# Shaping a nanobody against a Bacteroidota transposase

A tyrosine in a loop, followed closely by a proline between two glutamates, gave this site its character: an aromatic ring beside a patch of negative charge. The target was a Bacteroidota protein of the family "transposase and inactivated derivatives", possibly a single domain of it.

The target sequence: MAYNKKGYYKRAKALQELTARYYEPERHDRCYKWVWRKYVYPQFGICYHSYLRYLHTAVPGEAL

The starting nanobody: DVQLVESGGGVVQPGGSLRLSCVASGYTSSILWMGWYRQAPGKEREKVAHIKLGGETGYADSAKGRFTISRDESKNTVYLQMNSLRPEDTAAYYCRADSFDYPPGYWGQGTLVTVSS

Predicted starting complex, target first:
Amino acid sequence: MAYNKKGYYKRAKALQELTARYYEPERHDRCYKWVWRKYVYPQFGICYHSYLRYLHTAVPGEAL
Amino acid sequence: DVQLVESGGGVVQPGGSLRLSCVASGYTSSILWMGWYRQAPGKEREKVAHIKLGGETGYADSAKGRFTISRDESKNTVYLQMNSLRPEDTAAYYCRADSFDYPPGYWGQGTLVTVSS
Repeated sequence: MAYNKKGYYKRAKALQELTARYYEPERHDRCYKWVWRKYVYPQFGICYHSYLRYLHTAVPGEAL
Repeated sequence: DVQLVESGGGVVQPGGSLRLSCVASGYTSSILWMGWYRQAPGKEREKVAHIKLGGETGYADSAKGRFTISRDESKNTVYLQMNSLRPEDTAAYYCRADSFDYPPGYWGQGTLVTVSS
């Protein structure tokens, strides 16, 4: 099945930006799982594993 | 391997200035949060300043108006400009970076700042 990498990277970037907005180190009410439960799941409907996969995705253009 | 290397520490007189640098390498994902912390002898480590992926910054009350955190266009270098230094700013200063990797957070080994006449 052909995969739309442009759309996939757009979602990955959106989730990374959303996460960067709310994430804070060493706070239980600002960890990745909290951000996922509070902001990601209600808006995107993806499971936590999929969310982490988007976070770990290298988005083209960020290294430039 | 993830590595954070701080530099720019030294000995300065009260009222002086120093610019700390932190170069991050070895990350496979974007760095979403970088910060400076300090630890004086016998004290717990405390946040001094942070900068987020979108450029938003935050400061401890003790640093506001005197310290400025900034990030290089390359995104993996962070600076702390420290002005109007006081003896109570004497501490080891540590860089911290959090990325989308797991585990997300890493610390540098620190750079020593001494403010003394």

Every structure and every effect on binding here was computed, not measured. Numbering runs sequentially along each chain, without an antibody scheme.

At the start, the binder's Leu32 in CDR1 lay against the target's Thr19, Ala20 and Tyr23. From CDR3, Arg96 formed a salt bridge with the target's Glu26, Asp98 hydrogen-bonded to its Tyr23, and Phe100 rested on its Gln16, Thr19 and Leu55. Each variant was built on the best design so far, which we call the template.

## 1. Positions 29 and 96

With serine 29 to alanine and arginine 96 to tyrosine, predicted affinity fell sharply. No reliable pose emerged. Ser29 in CDR1 had only grazed the target's His56, so losing Arg96's salt bridge seemed the likelier cause, though the pair was not separated.

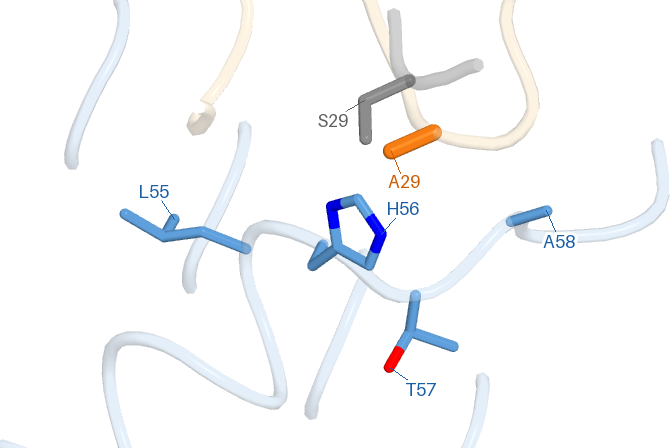
Serine 29 to alanine near the target's Leu55 to Ala58, with the old side chain gray, the new one orange and target residues blue. Throughout, dashed lines are the polar contacts of just the one model drawn; a bond that most other predictions lack is treated as absent in the text.

## 2. Position 103

Carrying proline 103 to glutamate, the binder was predicted to attach about as firmly as before. Neither side chain at this CDR3 position made lasting contact with the target, and the template stayed.

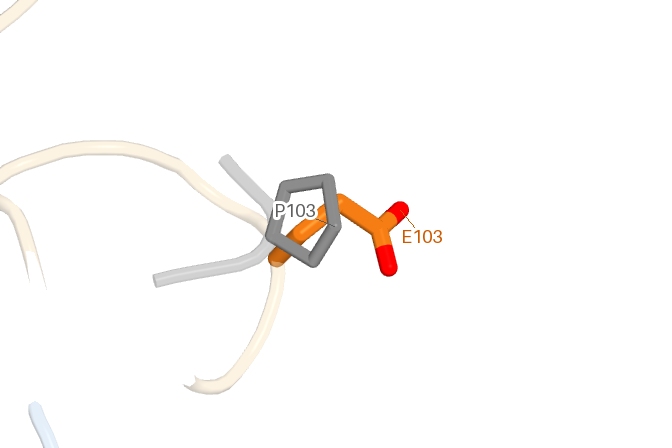
Proline 103 to glutamate, with no target residue near enough to draw.

## 3. Positions 32 and 101

Next came leucine 32 to phenylalanine with aspartate 101 to serine, and modelled binding was stronger. The ring kept the target's Ala20 and Tyr23, plausibly good partners for a flat hydrophobic surface, but gave up Thr19. Position 101 in CDR3 still only brushed the target's His56, while the binder's Lys47 gained a salt bridge to the target's Glu24. Both mutations were kept, their shares of the credit unknown.

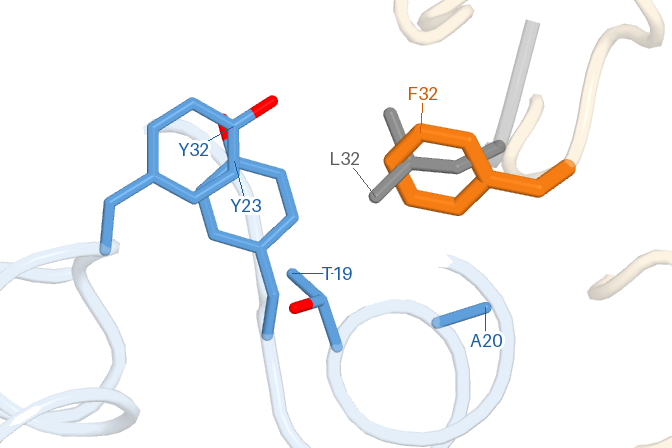
Leucine 32 to phenylalanine among the target's Thr19, Ala20, Tyr23 and Tyr32.

## 4. Positions 52 and 101

With lysine 52 to isoleucine and serine 101 to arginine included, the binder was expected to outbind the template. In CDR2, a hydrogen bond to the backbone of the target's Arg21 gave way to nonpolar contact with its Ala20. The binder's Trp33 gained packing and a backbone hydrogen bond at the target's Tyr23, while Arg101 only skimmed the surface. This became the template.

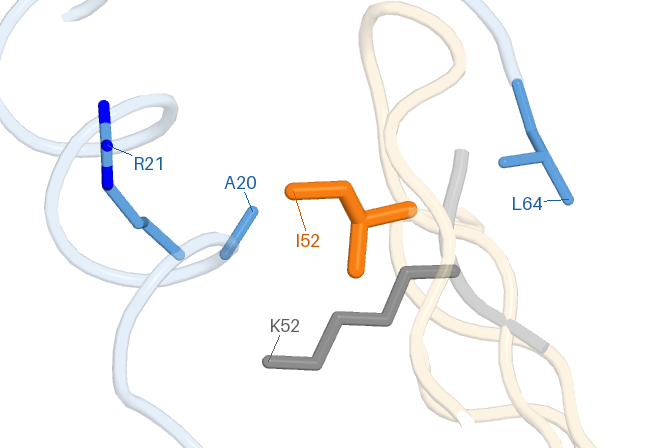
Lysine 52 to isoleucine beside the target's Ala20, Arg21 and Leu64.

## 5. Positions 52 and 103

For isoleucine 52 to lysine with proline 103 to glutamate, predicted affinity went down. Lysine recovered its old hydrogen bond, and glutamate bonded to the target's Tyr32 and His56, but the binder's Trp33 lost its hold on the target's Tyr23. Since the glutamate had been neutral earlier, suspicion fell on lysine.

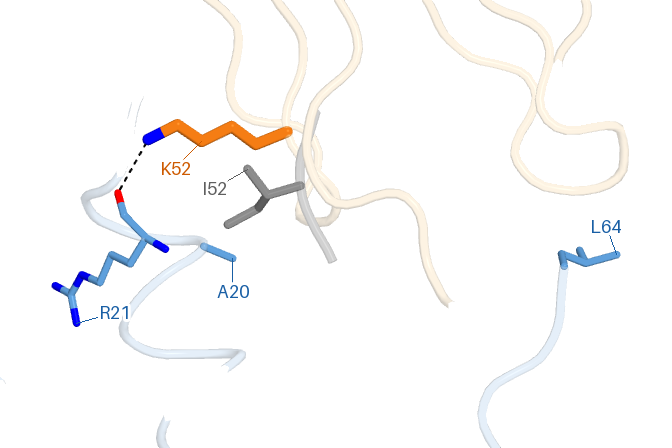
Isoleucine 52 to lysine beside the target's Ala20, Arg21 and Leu64.

## 6. Positions 29 and 99

Carrying serine 29 to tyrosine and serine 99 to glutamine, the binder was predicted to attach less firmly. Tyrosine found no stable partner. In CDR3, Gln99 gained a backbone hydrogen bond to the target's Tyr32, while Phe100 lost one to the target's His56. That exchange did not clearly explain the decline.

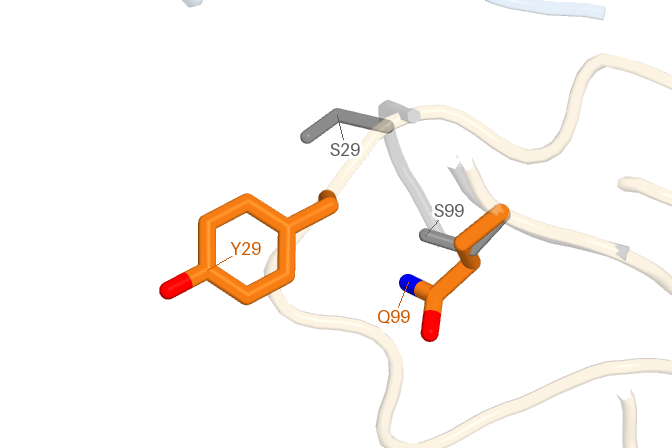
Serine 29 to tyrosine and serine 99 to glutamine, with the old binder laid onto the new pose and no target residue near enough to draw.

## 7. Positions 98 and 100

Here the mutations were aspartate 98 to methionine and phenylalanine 100 to tyrosine, and computed binding was far weaker. The model found no convincing placement. Methionine could not reproduce aspartate's hydrogen bond to the target's Tyr23, and tyrosine added a hydroxyl to a ring already surrounded by target residues. Either might have been responsible.

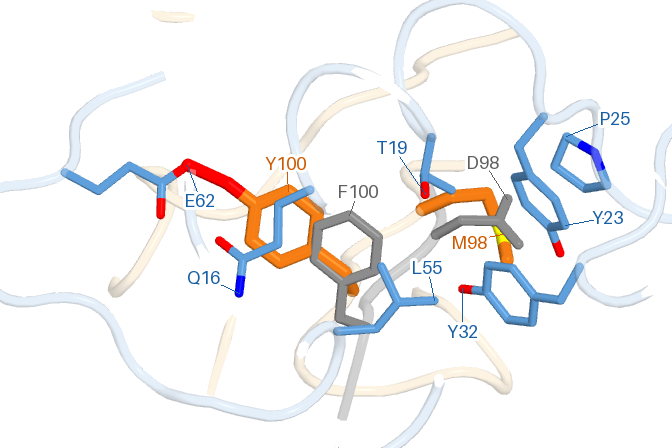
Aspartate 98 to methionine and phenylalanine 100 to tyrosine, with the target's Gln16, Thr19, Tyr23, Pro25, Tyr32 and Leu55.

## 8. Positions 32 and 96

With phenylalanine 32 to tyrosine and arginine 96 to isoleucine, the binder was expected to fall far short of the template. Again the pose was unresolved. Isoleucine could not pair with the target's Glu26, and the new hydroxyl may have fitted poorly among its Ala20, Tyr23 and Tyr32.

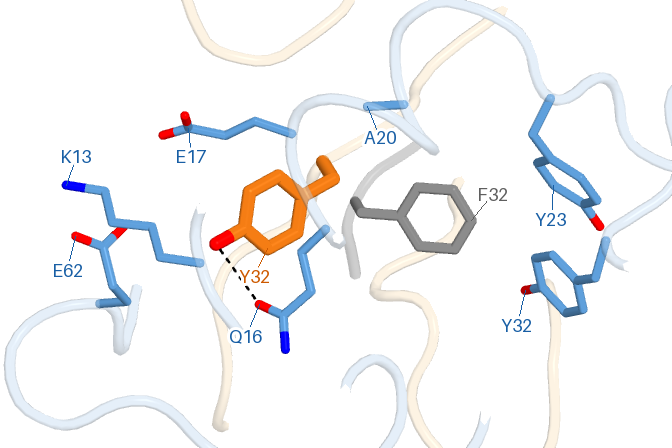
Phenylalanine 32 to tyrosine near the target's Gln16, Ala20, Tyr23 and Tyr32.

## 9. Positions 31 and 53

After isoleucine 31 to phenylalanine and leucine 53 to tyrosine, predicted affinity rose. Position 31 in CDR1 still only grazed the target's Leu64, and Tyr53 in CDR2 kept Leu64 but lost Ala63. The binder's Ser30 took up Ala63 through packing and a backbone hydrogen bond, so the benefit may have been indirect. Both mutations joined the template.

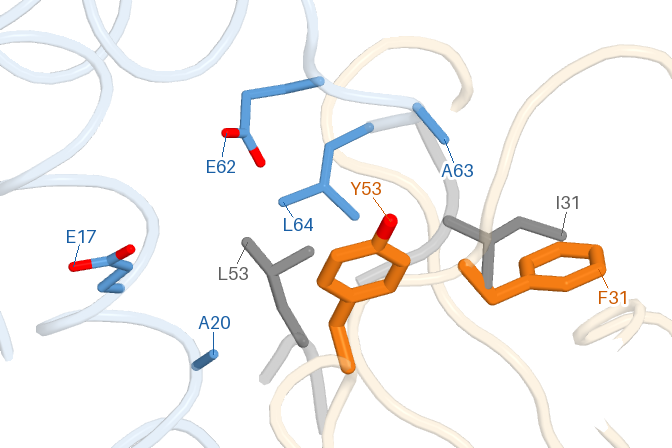
Isoleucine 31 to phenylalanine and leucine 53 to tyrosine, with the target's Glu17, Ala20 and Glu62 to Leu64.

## 10. Positions 52 and 101

Carrying isoleucine 52 to lysine and arginine 101 to aspartate, the binder was predicted to attach much less firmly. By now Arg101 lay against the target's Ala58 and hydrogen-bonded to its Leu64 backbone. Aspartate, shorter and oppositely charged, did neither. Lysine again gave up the target's Ala20, and the binder's Trp33 again lost packing on the target's Tyr23.

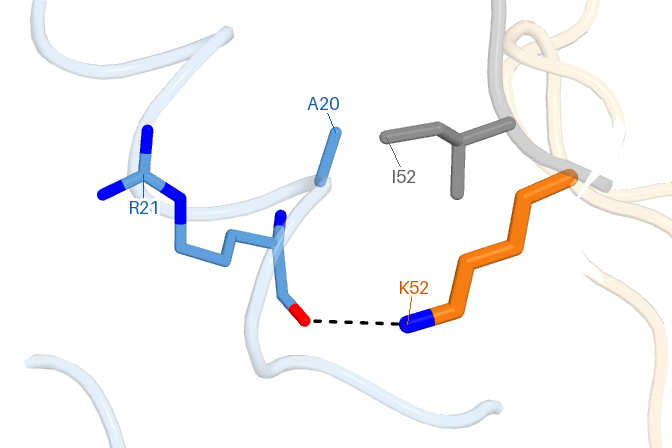
Isoleucine 52 to lysine beside the target's Ala20 and Arg21.

## 11. Position 101

Arginine 101 to tyrosine was assessed alone, and modelled binding was far weaker. No dependable pose remained. Arginine's flexible reach to the target's Leu64 backbone probably mattered. Since smaller residues had allowed a pose in earlier designs, the rigid ring may also have been hard to accommodate.

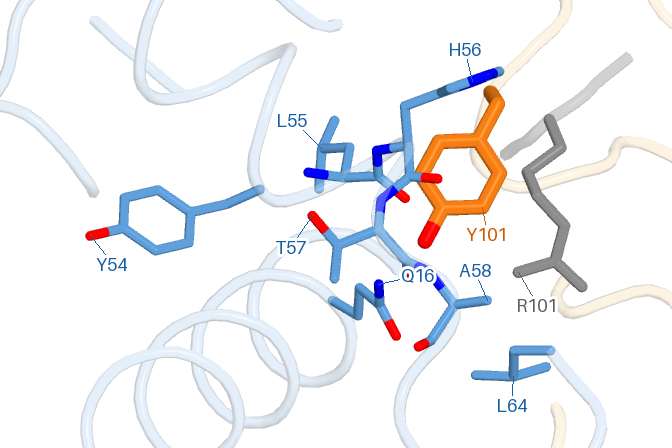
Arginine 101 to tyrosine, laid onto the earlier design's pose, near the target's Leu55, His56, Ala58 and Leu64.

## 12. Position 54

With glycine 54 to isoleucine included, the binder was expected to outbind the template. The new CDR2 side chain only brushed the target's Arg21, but its neighbours gained: Ile52 reached the target's Arg21, and Tyr53 its Glu17 and Ala20, although Ser30 let go of its Ala63. Replacing flexible glycine may have settled the loop against the helix. This became the template.

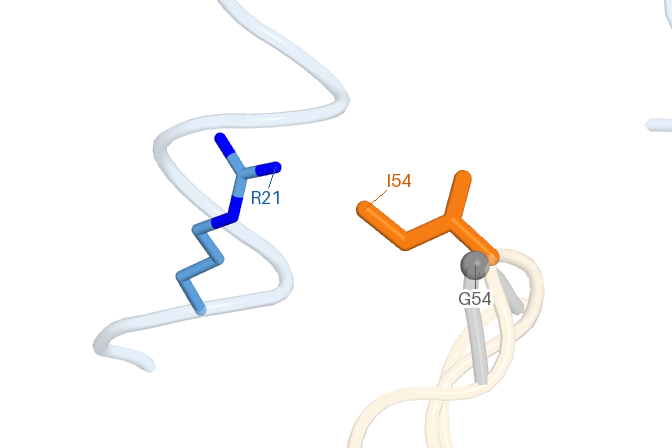
Glycine 54 to isoleucine beside the target's Arg21.

## 13. Positions 32 and 52

For phenylalanine 32 to isoleucine with isoleucine 52 to lysine, predicted affinity dropped steeply. The smaller residue at 32 lost the target's Tyr32 and Leu64. Lysine gained a salt bridge to the target's Glu24, but once more the binder's Trp33 slipped off the target's Tyr23. The charge pair apparently could not repay the lost packing.

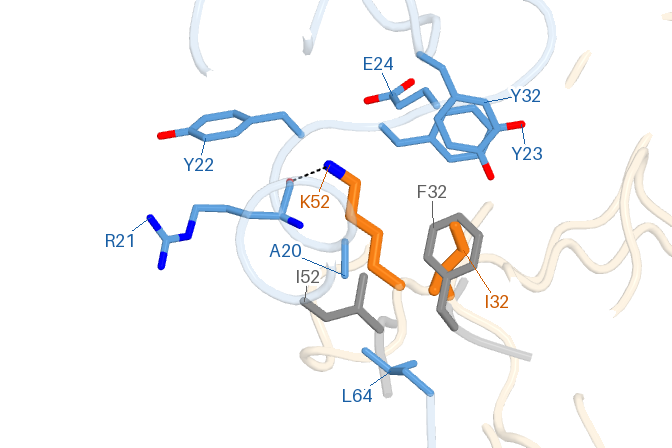
Phenylalanine 32 to isoleucine and isoleucine 52 to lysine, with the target's Ala20 to Glu24, Tyr32 and Leu64.

## 14. Position 96

Carrying arginine 96 to lysine, the binder was predicted to attach far less firmly. Lysine touched the target's Pro25 and Glu26 but made no salt bridge, and the binder's Trp33 lost the target's Tyr23. Positive charge alone was insufficient, suggesting that arginine's longer reach and forked guanidinium group mattered.

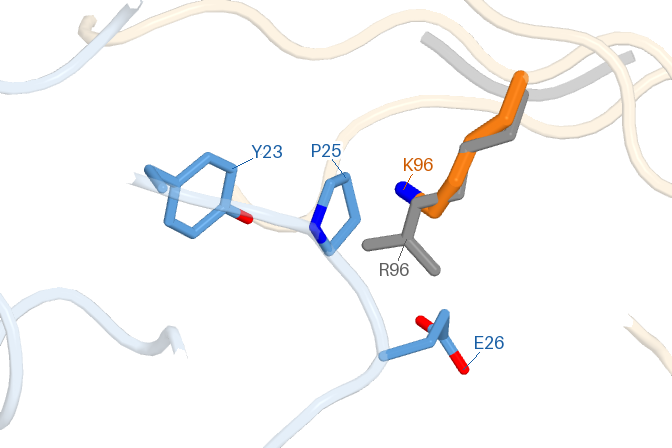
Arginine 96 to lysine beside the target's Tyr23, Pro25 and Glu26.

## 15. Positions 30 and 98

This variant combined serine 30 to alanine with aspartate 98 to glycine, and computed binding was much weaker. Its pose was uncertain. Ser30 had only skimmed the target's Ala63 and Leu64, so the likelier loss was Asp98, with its hydrogen bond to the target's Tyr23 and contact with its Pro25.

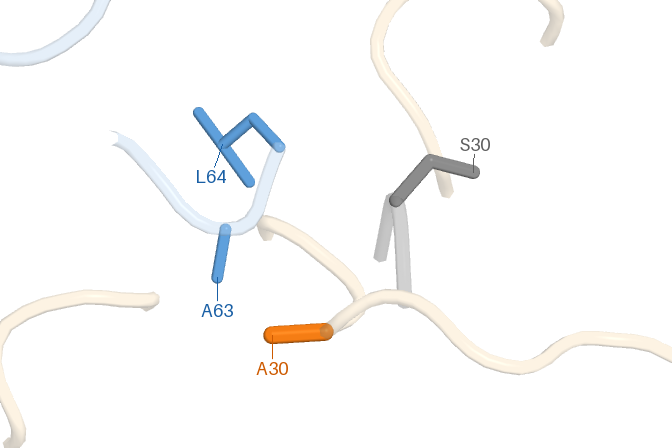
Serine 30 to alanine, laid onto the earlier design's pose, near the target's Ala63 and Leu64.

## 16. Positions 29 and 96

With serine 29 to arginine and arginine 96 to glycine, the binder was expected to trail the template by a wide margin. No credible pose formed. Ser29 had been peripheral, and an arginine there apparently could not replace the one facing the target's Glu26.

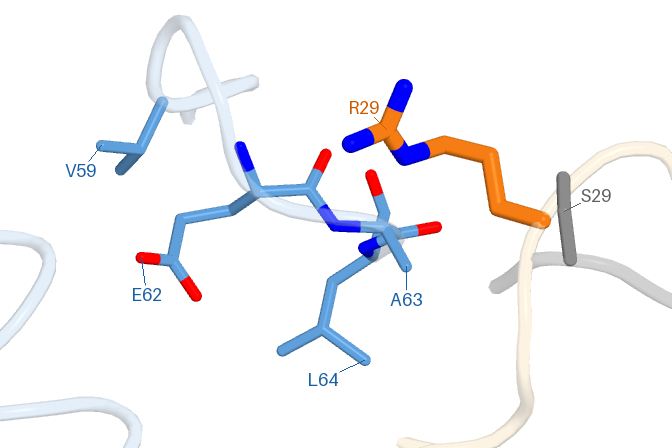
Serine 29 to arginine, laid onto the earlier design's pose, near the target's Val59 and Glu62 to Leu64.

## What this target wants

The best design was variant 12, carrying Phe31, Phe32, Ile52, Tyr53, Ile54 and Arg101. Its predicted binding was far better than the starting nanobody's, with a confidently modelled interface.

Its sequence: DVQLVESGGGVVQPGGSLRLSCVASGYTSSFFWMGWYRQAPGKEREKVAHIIYIGETGYADSAKGRFTISRDESKNTVYLQMNSLRPEDTAAYYCRADSFRYPPGYWGQGTLVTVSS

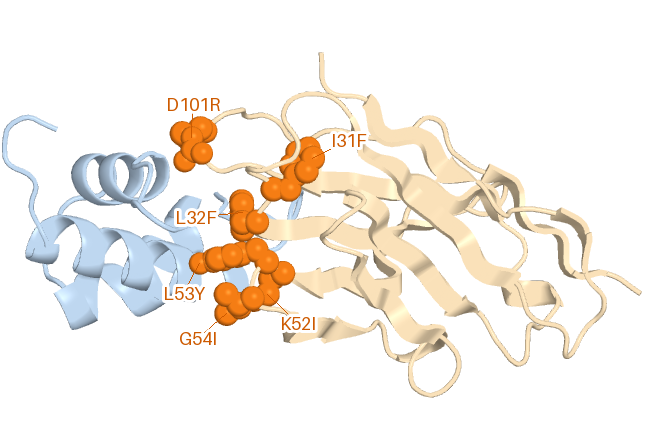
The final complex, target pale blue and binder pale orange, with side chains that differ from the start as orange spheres.

The predictions favored arginine at binder position 96, facing the target's Glu26, and at 101, reaching its Leu64 backbone. Single mutations supported both. The framework's Arg45 and Lys47 added salt bridges to the target's Glu26 and Glu24, and the binder's Glu56 paired with the target's Arg21.

Around the target's Tyr23, they favored the binder's Phe32, Trp33 and hydrogen-bonding Asp98, with Phe100 against the target's Leu55 nearby. Along the target's Glu17, Ala20 and Arg21, they favored isoleucine at 52 and tyrosine at 53, backed by isoleucine at 54. Apart from position 54, these preferences rested on paired mutations or contacts alone.

The changes to avoid, by these predictions, were replacing Arg96, even with lysine, putting tyrosine at 101, and probably removing Asp98 or restoring Lys52. New polar contacts were a poor trade when packing around the target's Tyr23 was lost.